Biochemist: Which surface of the target does this antibody Fv cover? The target is a cytoplasmic protein from Pirellulaceae, or possibly one domain of it.

Target sequence: MIVPHMQLRPSTLRAIVLEFVTRDGTDHSIVETRVGQILAQLSAELVELDFDDASQSCNIVLKSHR

Starting Fv: VH: QVQLVQSGAEVKKPGSSVKVSCKASGGSFSNLGISWVRQAPGQGLEWMGGIISILGTINYAQKFQGRVTITADESTSTAYMELSSLRSEDTAVYYCARQESEWFAFDFWGQGTLVTVSS VL: DIQMTQSPSSLSASVGDRVTITCRASQSGSFFLNWYQQKPGKAPKLLIYAIEDLASGVPSRFSGSGSGTDFTLTISSLQPEDFATYYCQQFYKLKYTFGQGTKVEIK

Structural biologist: It covers a largely helical face formed by two stretches of the target, His5 to Arg14 and Gly36 to Glu45. Nonpolar residues such as Met6, Pro10, Leu39 and Ala40 lie alongside the charged Arg9, Arg14 and Glu45. Antibody residues are marked HC for heavy chain or LC for light chain, and numbering is sequential along each chain. All structures and outcomes here are computed, with designs compared by a predicted interface score and nothing confirmed by experiment.

Biochemist: What does LC p.Phe32Trp do in the first round?

Structural biologist: It leaves the score about level, so the starting design remains the current lead. In CDR-L1, the phenylalanine rests against target Leu39 and Ser43, and the larger indole also reaches His5 and Leu42. Meanwhile, HC Glu102 comes near target Glu32, and repulsion between them may offset the extra packing.

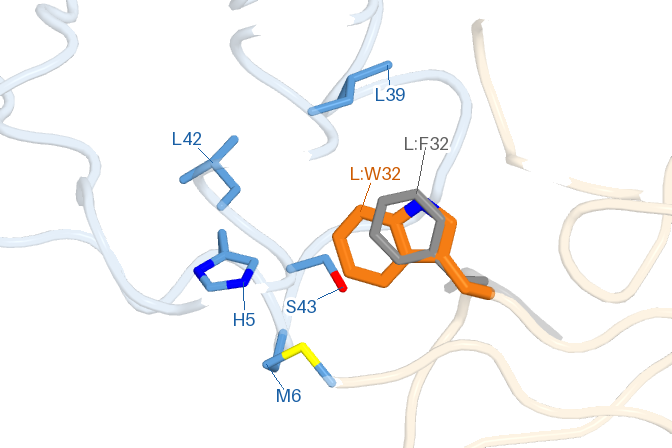
LC p.Phe32Trp is shown with the old side chain gray, the new one orange, and target residues including His5, Leu39, Leu42 and Ser43 blue. Throughout, dashed lines are the polar contacts of just the one model drawn; a bond that most other predictions lack is treated as absent in the text.

Biochemist: How about HC p.Ile54Val with LC p.Phe31Asn?

Structural biologist: The pair is predicted to strengthen binding, and both mutations are carried forward. HC Val54, in CDR-H2, preserves the packing against target Gly36 and Gln37 and the backbone hydrogen bond to Gln37. LC Asn31 gives up target His5 and Leu13, keeps Met6, meets Pro10 and hydrogen-bonds to the Leu8 backbone. HC Trp103 also shifts from target Arg14 to Leu13. A small amide may suit that exposed target backbone, though neither mutation is tested alone.

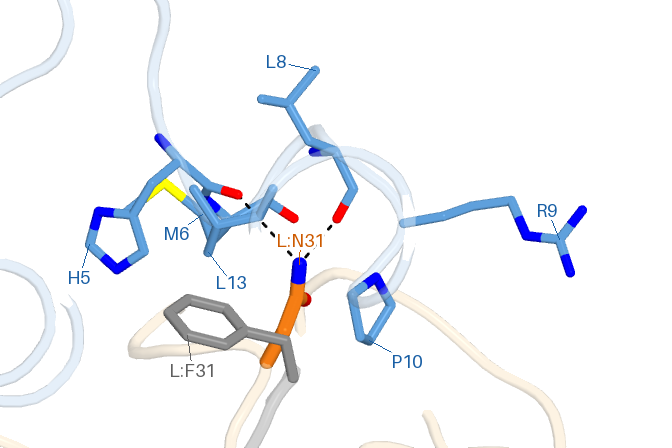
LC p.Phe31Asn is shown with target His5, Met6, Leu8, Pro10 and Leu13.

Biochemist: And an aromatic ring at that heavy-chain position, HC p.Val54Tyr?

Structural biologist: That is inferior by the score, so valine stays. Tyrosine adds target Thr33 to the Gly36 and Gln37 contacts, but the backbone hydrogen bond to Gln37 disappears, as does some CDR-L1 packing against target Met6 and Ser43. The ring may be too bulky to sit against this helix without displacing the antibody.

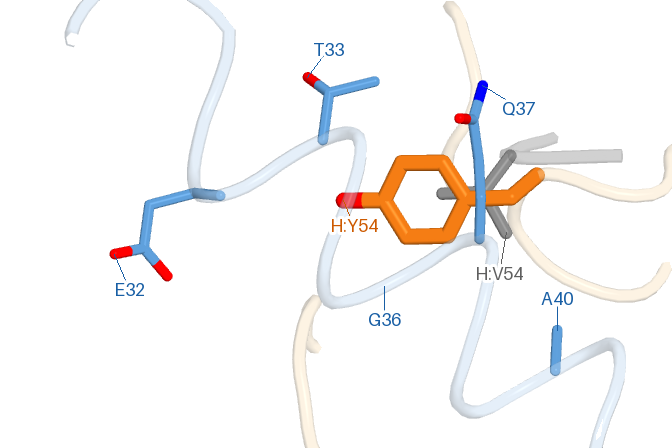
HC p.Val54Tyr appears beside target Thr33, Gly36 and Gln37.

Biochemist: What happens with LC p.Phe32Gly?

Structural biologist: Binding is predicted to weaken greatly, and the mutation is dropped. Glycine has no side chain to replace the ring against target Leu39 and Ser43, and neighboring LC Asn31 loses target Pro10. An empty space and a more flexible loop are plausible causes.

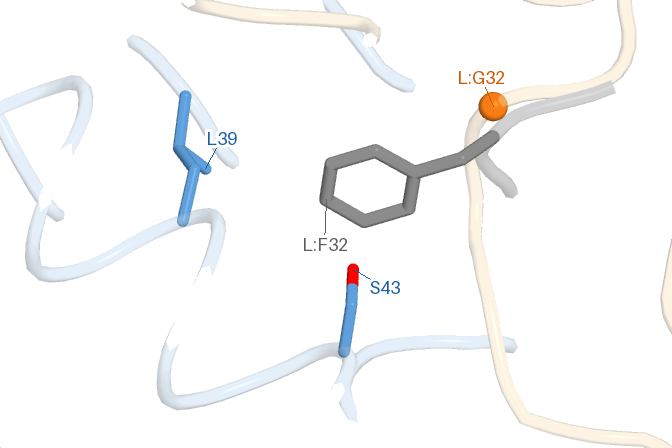
LC p.Phe32Gly is drawn with target Leu39 and Ser43.

Biochemist: How does HC p.Leu55Thr fare together with LC p.Asn31Phe?

Structural biologist: It is far inferior to the current lead by the score. In the lead, HC Leu55 lies against target Ala40 and Gln41, while LC Asn31 bonds to the target Leu8 backbone. The mutant cannot be placed reliably on the target, so its contacts are unknown. Phenylalanine cannot make the amide's hydrogen bond, and threonine offers less nonpolar surface than leucine, so either could contribute.

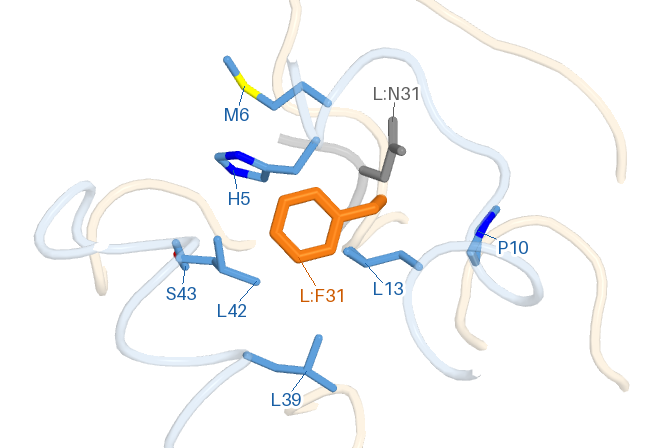
LC p.Asn31Phe is shown with target residues including His5, Met6, Pro10 and Leu13.

Biochemist: In CDR-L3, what comes of LC p.Phe91Met plus LC p.Lys93Glu?

Structural biologist: They are predicted to weaken binding, and neither is kept. LC Met91 still touches target Ser43 but lacks the earlier backbone hydrogen bond to it. LC Glu93 bonds to Ser43 through its backbone, yet loses the lysine's contact with target Glu45. Placing an acid near that glutamate is probably unfavorable, although the two effects cannot be separated.

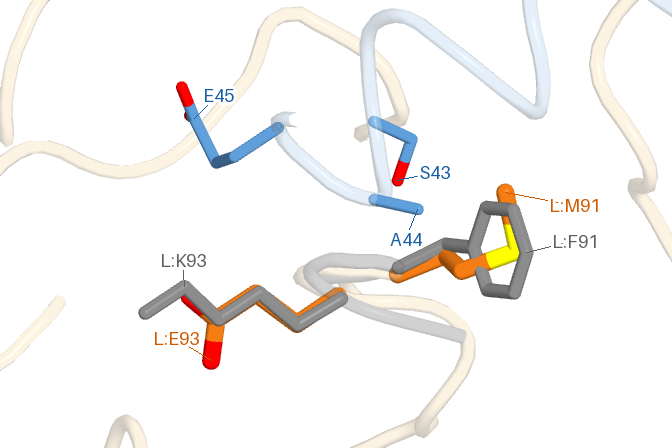
LC p.Lys93Glu and LC p.Phe91Met appear with target Ser43, Ala44 and Glu45.

Biochemist: What does LC p.Phe32Trp do on the current lead?

Structural biologist: Here it is superior by the score and is carried forward. The indole keeps target Leu39 and Ser43 and adds Leu13. LC Asn31 gains hydrogen bonds to the backbones of target Met6 and Gln7, and LC Tyr92 regains Met6, although some contacts go, including the bond from HC Val54 to target Gln37. Since this mutation is neutral in the starting design, its benefit seems to depend on the earlier pair, most plausibly the adjacent LC Asn31.

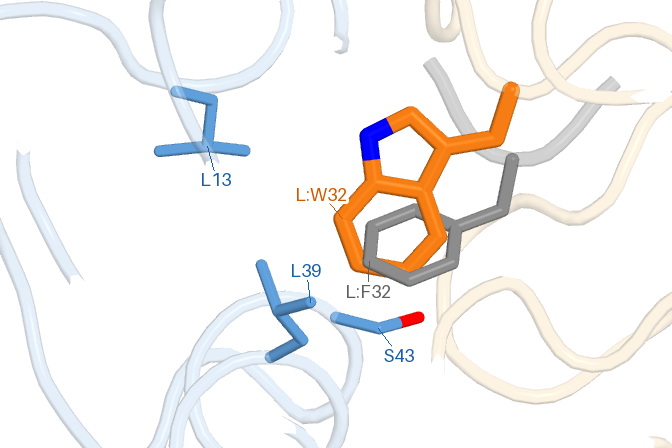
LC p.Phe32Trp is drawn with target Leu13, Leu39 and Ser43.

Biochemist: And HC p.Phe104Tyr combined with LC p.Tyr92Thr?

Structural biologist: The score hardly moves, and the current lead stands. HC Tyr104, in CDR-H3, keeps target Ala40 and trades packing on Leu39 for a hydrogen bond to the Gly36 backbone. LC Thr92 only grazes target Met6, where tyrosine packs, while its loop neighbors gain contacts with target Ser43. Gains and losses may cancel.

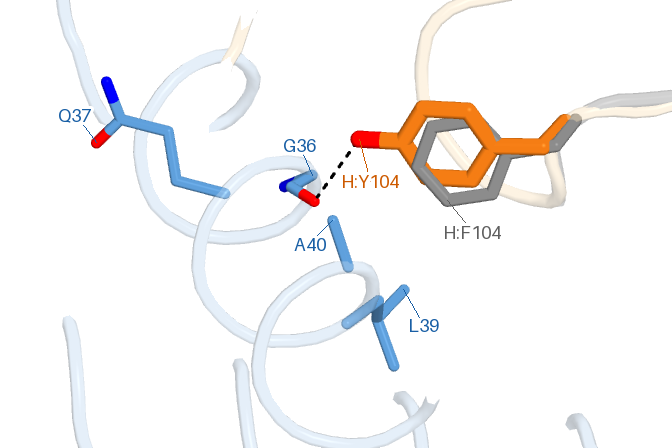
HC p.Phe104Tyr is shown beside target Gly36, Gln37, Leu39 and Ala40.

Biochemist: What about the round with HC p.Glu102Phe and LC p.Ala50Tyr?

Structural biologist: A large weakening of binding is predicted, so both are discarded. The mutations remove HC Glu102's salt bridge to target Arg14 and put a large ring where LC Ala50 meets target Pro10. No dependable bound arrangement emerges, which leaves lost charge pairing and crowding as conjectures.

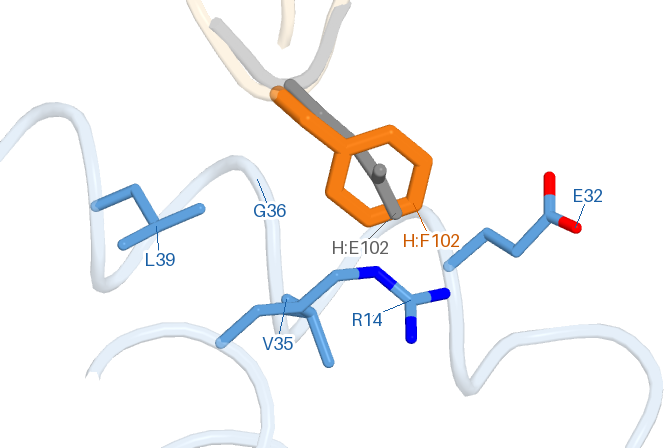
HC p.Glu102Phe appears with target Arg14, Glu32, Val35 and Leu39.

Biochemist: How does LC p.Leu94Ile compare?

Structural biologist: It roughly ties with the current lead, which keeps leucine. Both isomers lie against target Ser43 and Ala44 and make a backbone hydrogen bond to Ser43, so the branching seems to matter little.

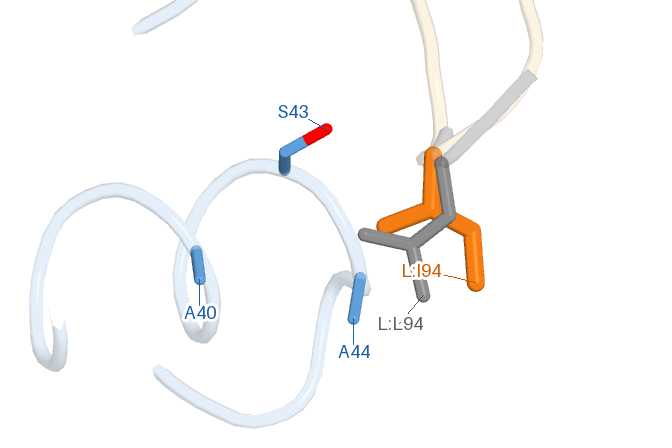
LC p.Leu94Ile is drawn beside target Ala40, Ser43 and Ala44.

Biochemist: And HC p.Glu102Phe by itself?

Structural biologist: It is inferior by the score and is not kept. The ring touches target Arg14, Glu32, Val35 and Leu39, but that broader packing apparently cannot replace the salt bridge to Arg14. The setback is smaller than with LC p.Ala50Tyr included, suggesting that the tyrosine does additional harm in that pair.

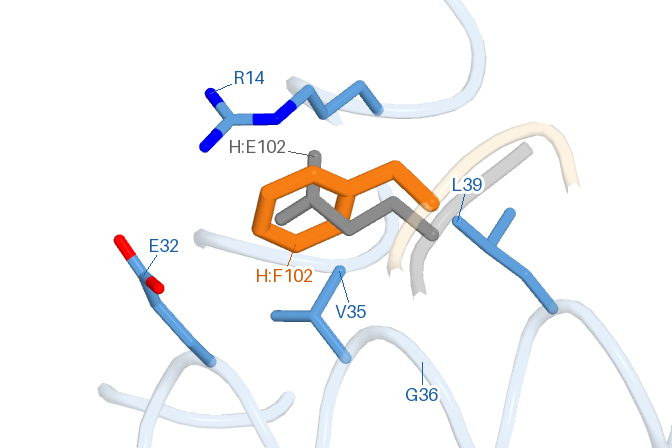
HC p.Glu102Phe is shown among target Arg14, Glu32, Val35, Gly36 and Leu39.

Biochemist: What is the effect of HC p.Leu55Ile?

Structural biologist: Predicted binding is essentially unchanged, and leucine stays. Either side chain covers target Ala40, whose methyl group appears to accept both aliphatic shapes.

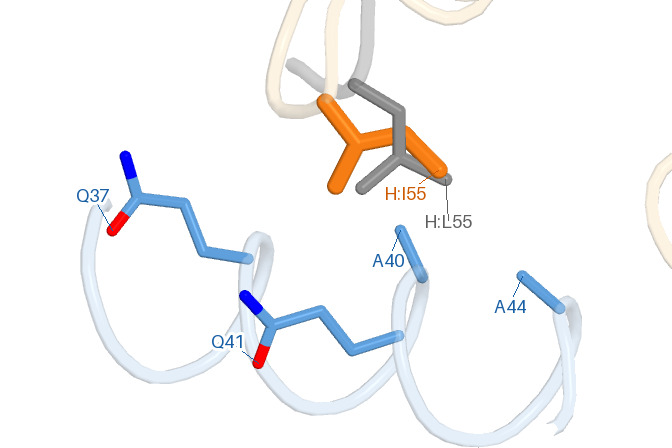
HC p.Leu55Ile appears with target Gln37, Ala40, Gln41 and Ala44.

Biochemist: Back in CDR-L1, how do LC p.Gly29Asp and LC p.Ser30Phe do?

Structural biologist: Together they are predicted to weaken binding, so the current lead holds. LC Asp29, like the glycine, only brushes target Met6, whereas LC Phe30 turns a glancing contact with Met6 into real packing. However, LC Asn31 loses its hydrogen bonds to the target Met6 and Gln7 backbones. Either mutation might distort the loop that positions it.

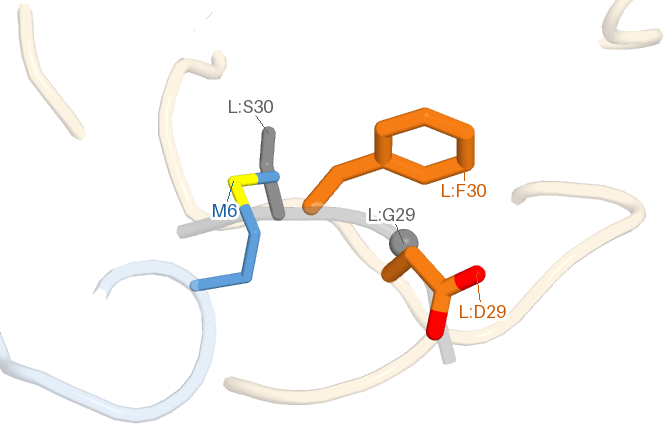
LC p.Ser30Phe and LC p.Gly29Asp are drawn with target Met6.

Biochemist: And LC p.Ile51Leu, in CDR-L2?

Structural biologist: This design is superior by the score and becomes the current lead. Leucine sits against target Pro10 just as isoleucine does. Elsewhere, LC Trp32 gains target Met6, and HC Glu102 loses packing against target Arg14 while keeping the salt bridge. A subtle reseating is possible, but the contacts do not clearly explain the gain.

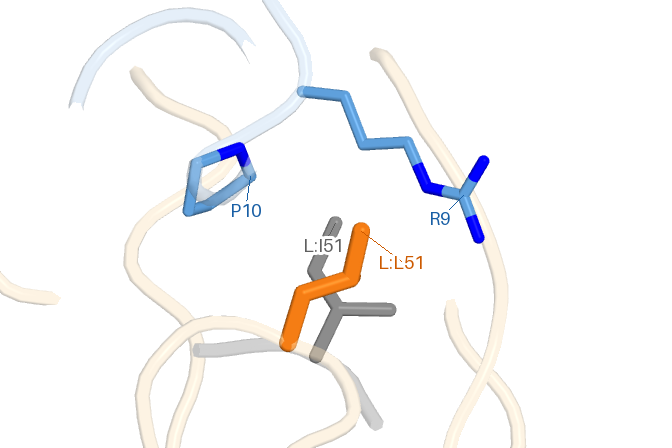
LC p.Ile51Leu is shown next to target Arg9 and Pro10.

Biochemist: What follows from LC p.Tyr92Leu?

Structural biologist: It is predicted to weaken binding sharply, and tyrosine is retained. The ring packs against target Met6, which leucine scarcely reaches, and LC Leu94 also loses its packing against target Ser43. Lost Met6 contact may be only part of the reason, since threonine here loses it too without a net penalty. That variant, though, also carries HC Tyr104 and comes from an earlier lead.

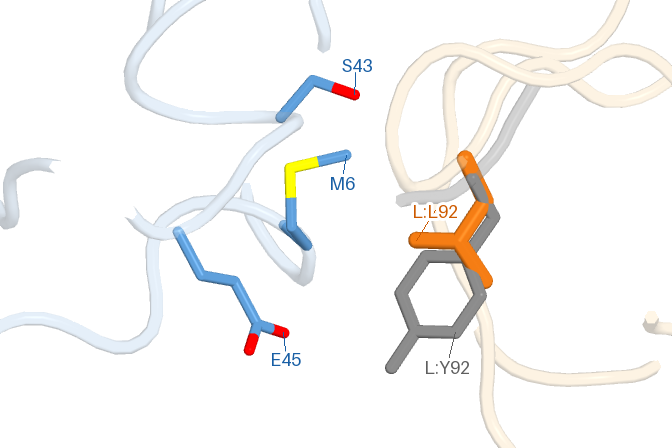
LC p.Tyr92Leu appears beside target Met6, Ser43 and Glu45.

Biochemist: How about LC p.Ser28Asn with LC p.Leu94Lys?

Structural biologist: By the score, that pair is far inferior, and it is set aside. LC Asn28 fails to keep the serine's hydrogen bond to target Gln7. LC Lys94 still meets target Ala44 but loses both the packing and the backbone hydrogen bond at Ser43. Contacts with both target stretches suffer, so neither mutation can be singled out.

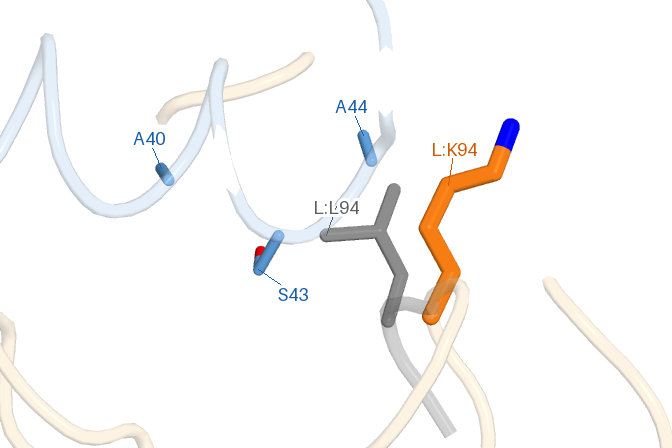
LC p.Leu94Lys is drawn with target Ala40, Ser43 and Ala44.

Biochemist: What does LC p.Gly29Ser do?

Structural biologist: It makes no appreciable difference to the score, so glycine remains. Both residues merely skim target Met6 and Gln7, and LC Ser30 loses its Met6 packing at no evident cost.

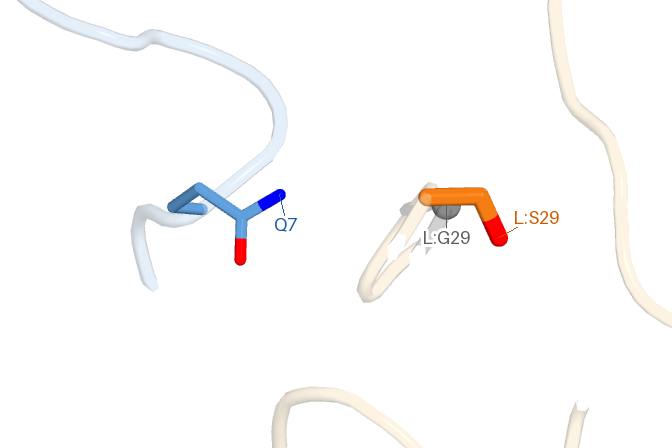
LC p.Gly29Ser is shown near target Gln7.

Biochemist: And LC p.Ser30Glu together with LC p.Glu52Asp?

Structural biologist: The combination is inferior by the score and is not adopted. LC Glu30 keeps target Met6 and adds hydrogen bonds to His5 and Ser43, while LC Asp52 preserves the salt bridge to target Arg9. Yet LC Asn31 again loses its bonds to the target Met6 and Gln7 backbones, and LC Trp32 loses Met6. The new contacts may come at the expense of more useful ones, though the shorter acid could also contribute.

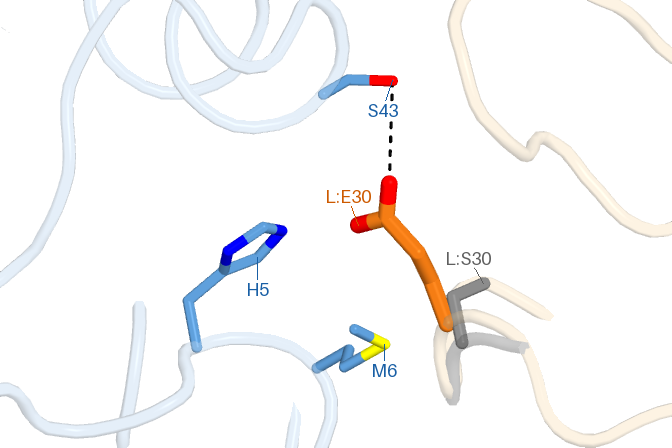
LC p.Ser30Glu appears with target His5, Met6 and Ser43.

Biochemist: Which design is best overall?

Structural biologist: The one carrying HC p.Ile54Val, LC p.Phe31Asn, LC p.Phe32Trp and LC p.Ile51Leu. It is far superior to the start by the score, and its interface is predicted with confidence.

Its sequence is: VH: QVQLVQSGAEVKKPGSSVKVSCKASGGSFSNLGISWVRQAPGQGLEWMGGIISVLGTINYAQKFQGRVTITADESTSTAYMELSSLRSEDTAVYYCARQESEWFAFDFWGQGTLVTVSS VL: DIQMTQSPSSLSASVGDRVTITCRASQSGSNWLNWYQQKPGKAPKLLIYALEDLASGVPSRFSGSGSGTDFTLTISSLQPEDFATYYCQQFYKLKYTFGQGTKVEIK

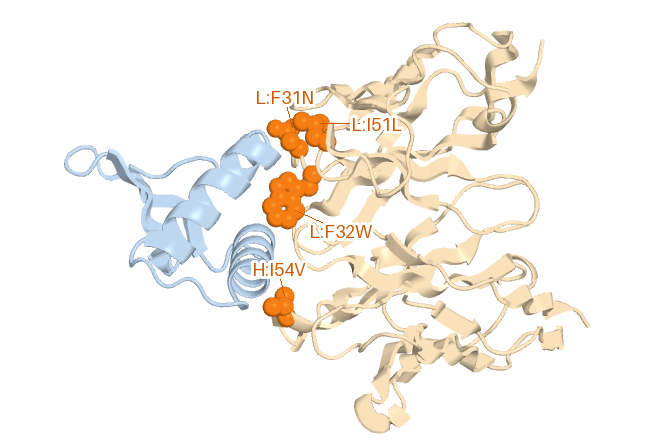
The whole final complex shows the target pale blue and the antibody pale orange, with side chains that differ from the start as orange spheres.

Biochemist: So what does this target want from a binder?

Structural biologist: The predictions favor hydrogen bonds to the target backbone from Met6 to Leu8, supplied by a small polar residue, LC Asn31. Next to it they favor a large aromatic, LC Trp32, over target Met6, Leu13, Leu39 and Ser43. HC Trp103 shares that nonpolar patch, and LC Tyr92 is preferred to leucine beside target Met6.

Around this center, they favor LC Leu51 and a small LC Ala50 at target Pro10, a compact HC Val54 at target Gln37, and leucine or isoleucine at HC 55 and LC 94, facing target Ala40 and Ala44. Charges are paired, with HC Glu102 at target Arg14, LC Glu52 at target Arg9 and LC Lys93 at target Glu45, although only the first is tested alone.

They argue against removing the ring at LC 32, putting tyrosine at HC 54, or trading the HC Glu102 salt bridge for packing. More tentatively, because the evidence comes from paired mutations, they disfavor bulk at LC 30 or LC 50, an acid at LC 93 and lysine at LC 94. Above all, they favor added packing that leaves the hydrogen bonds of LC Asn31 in place.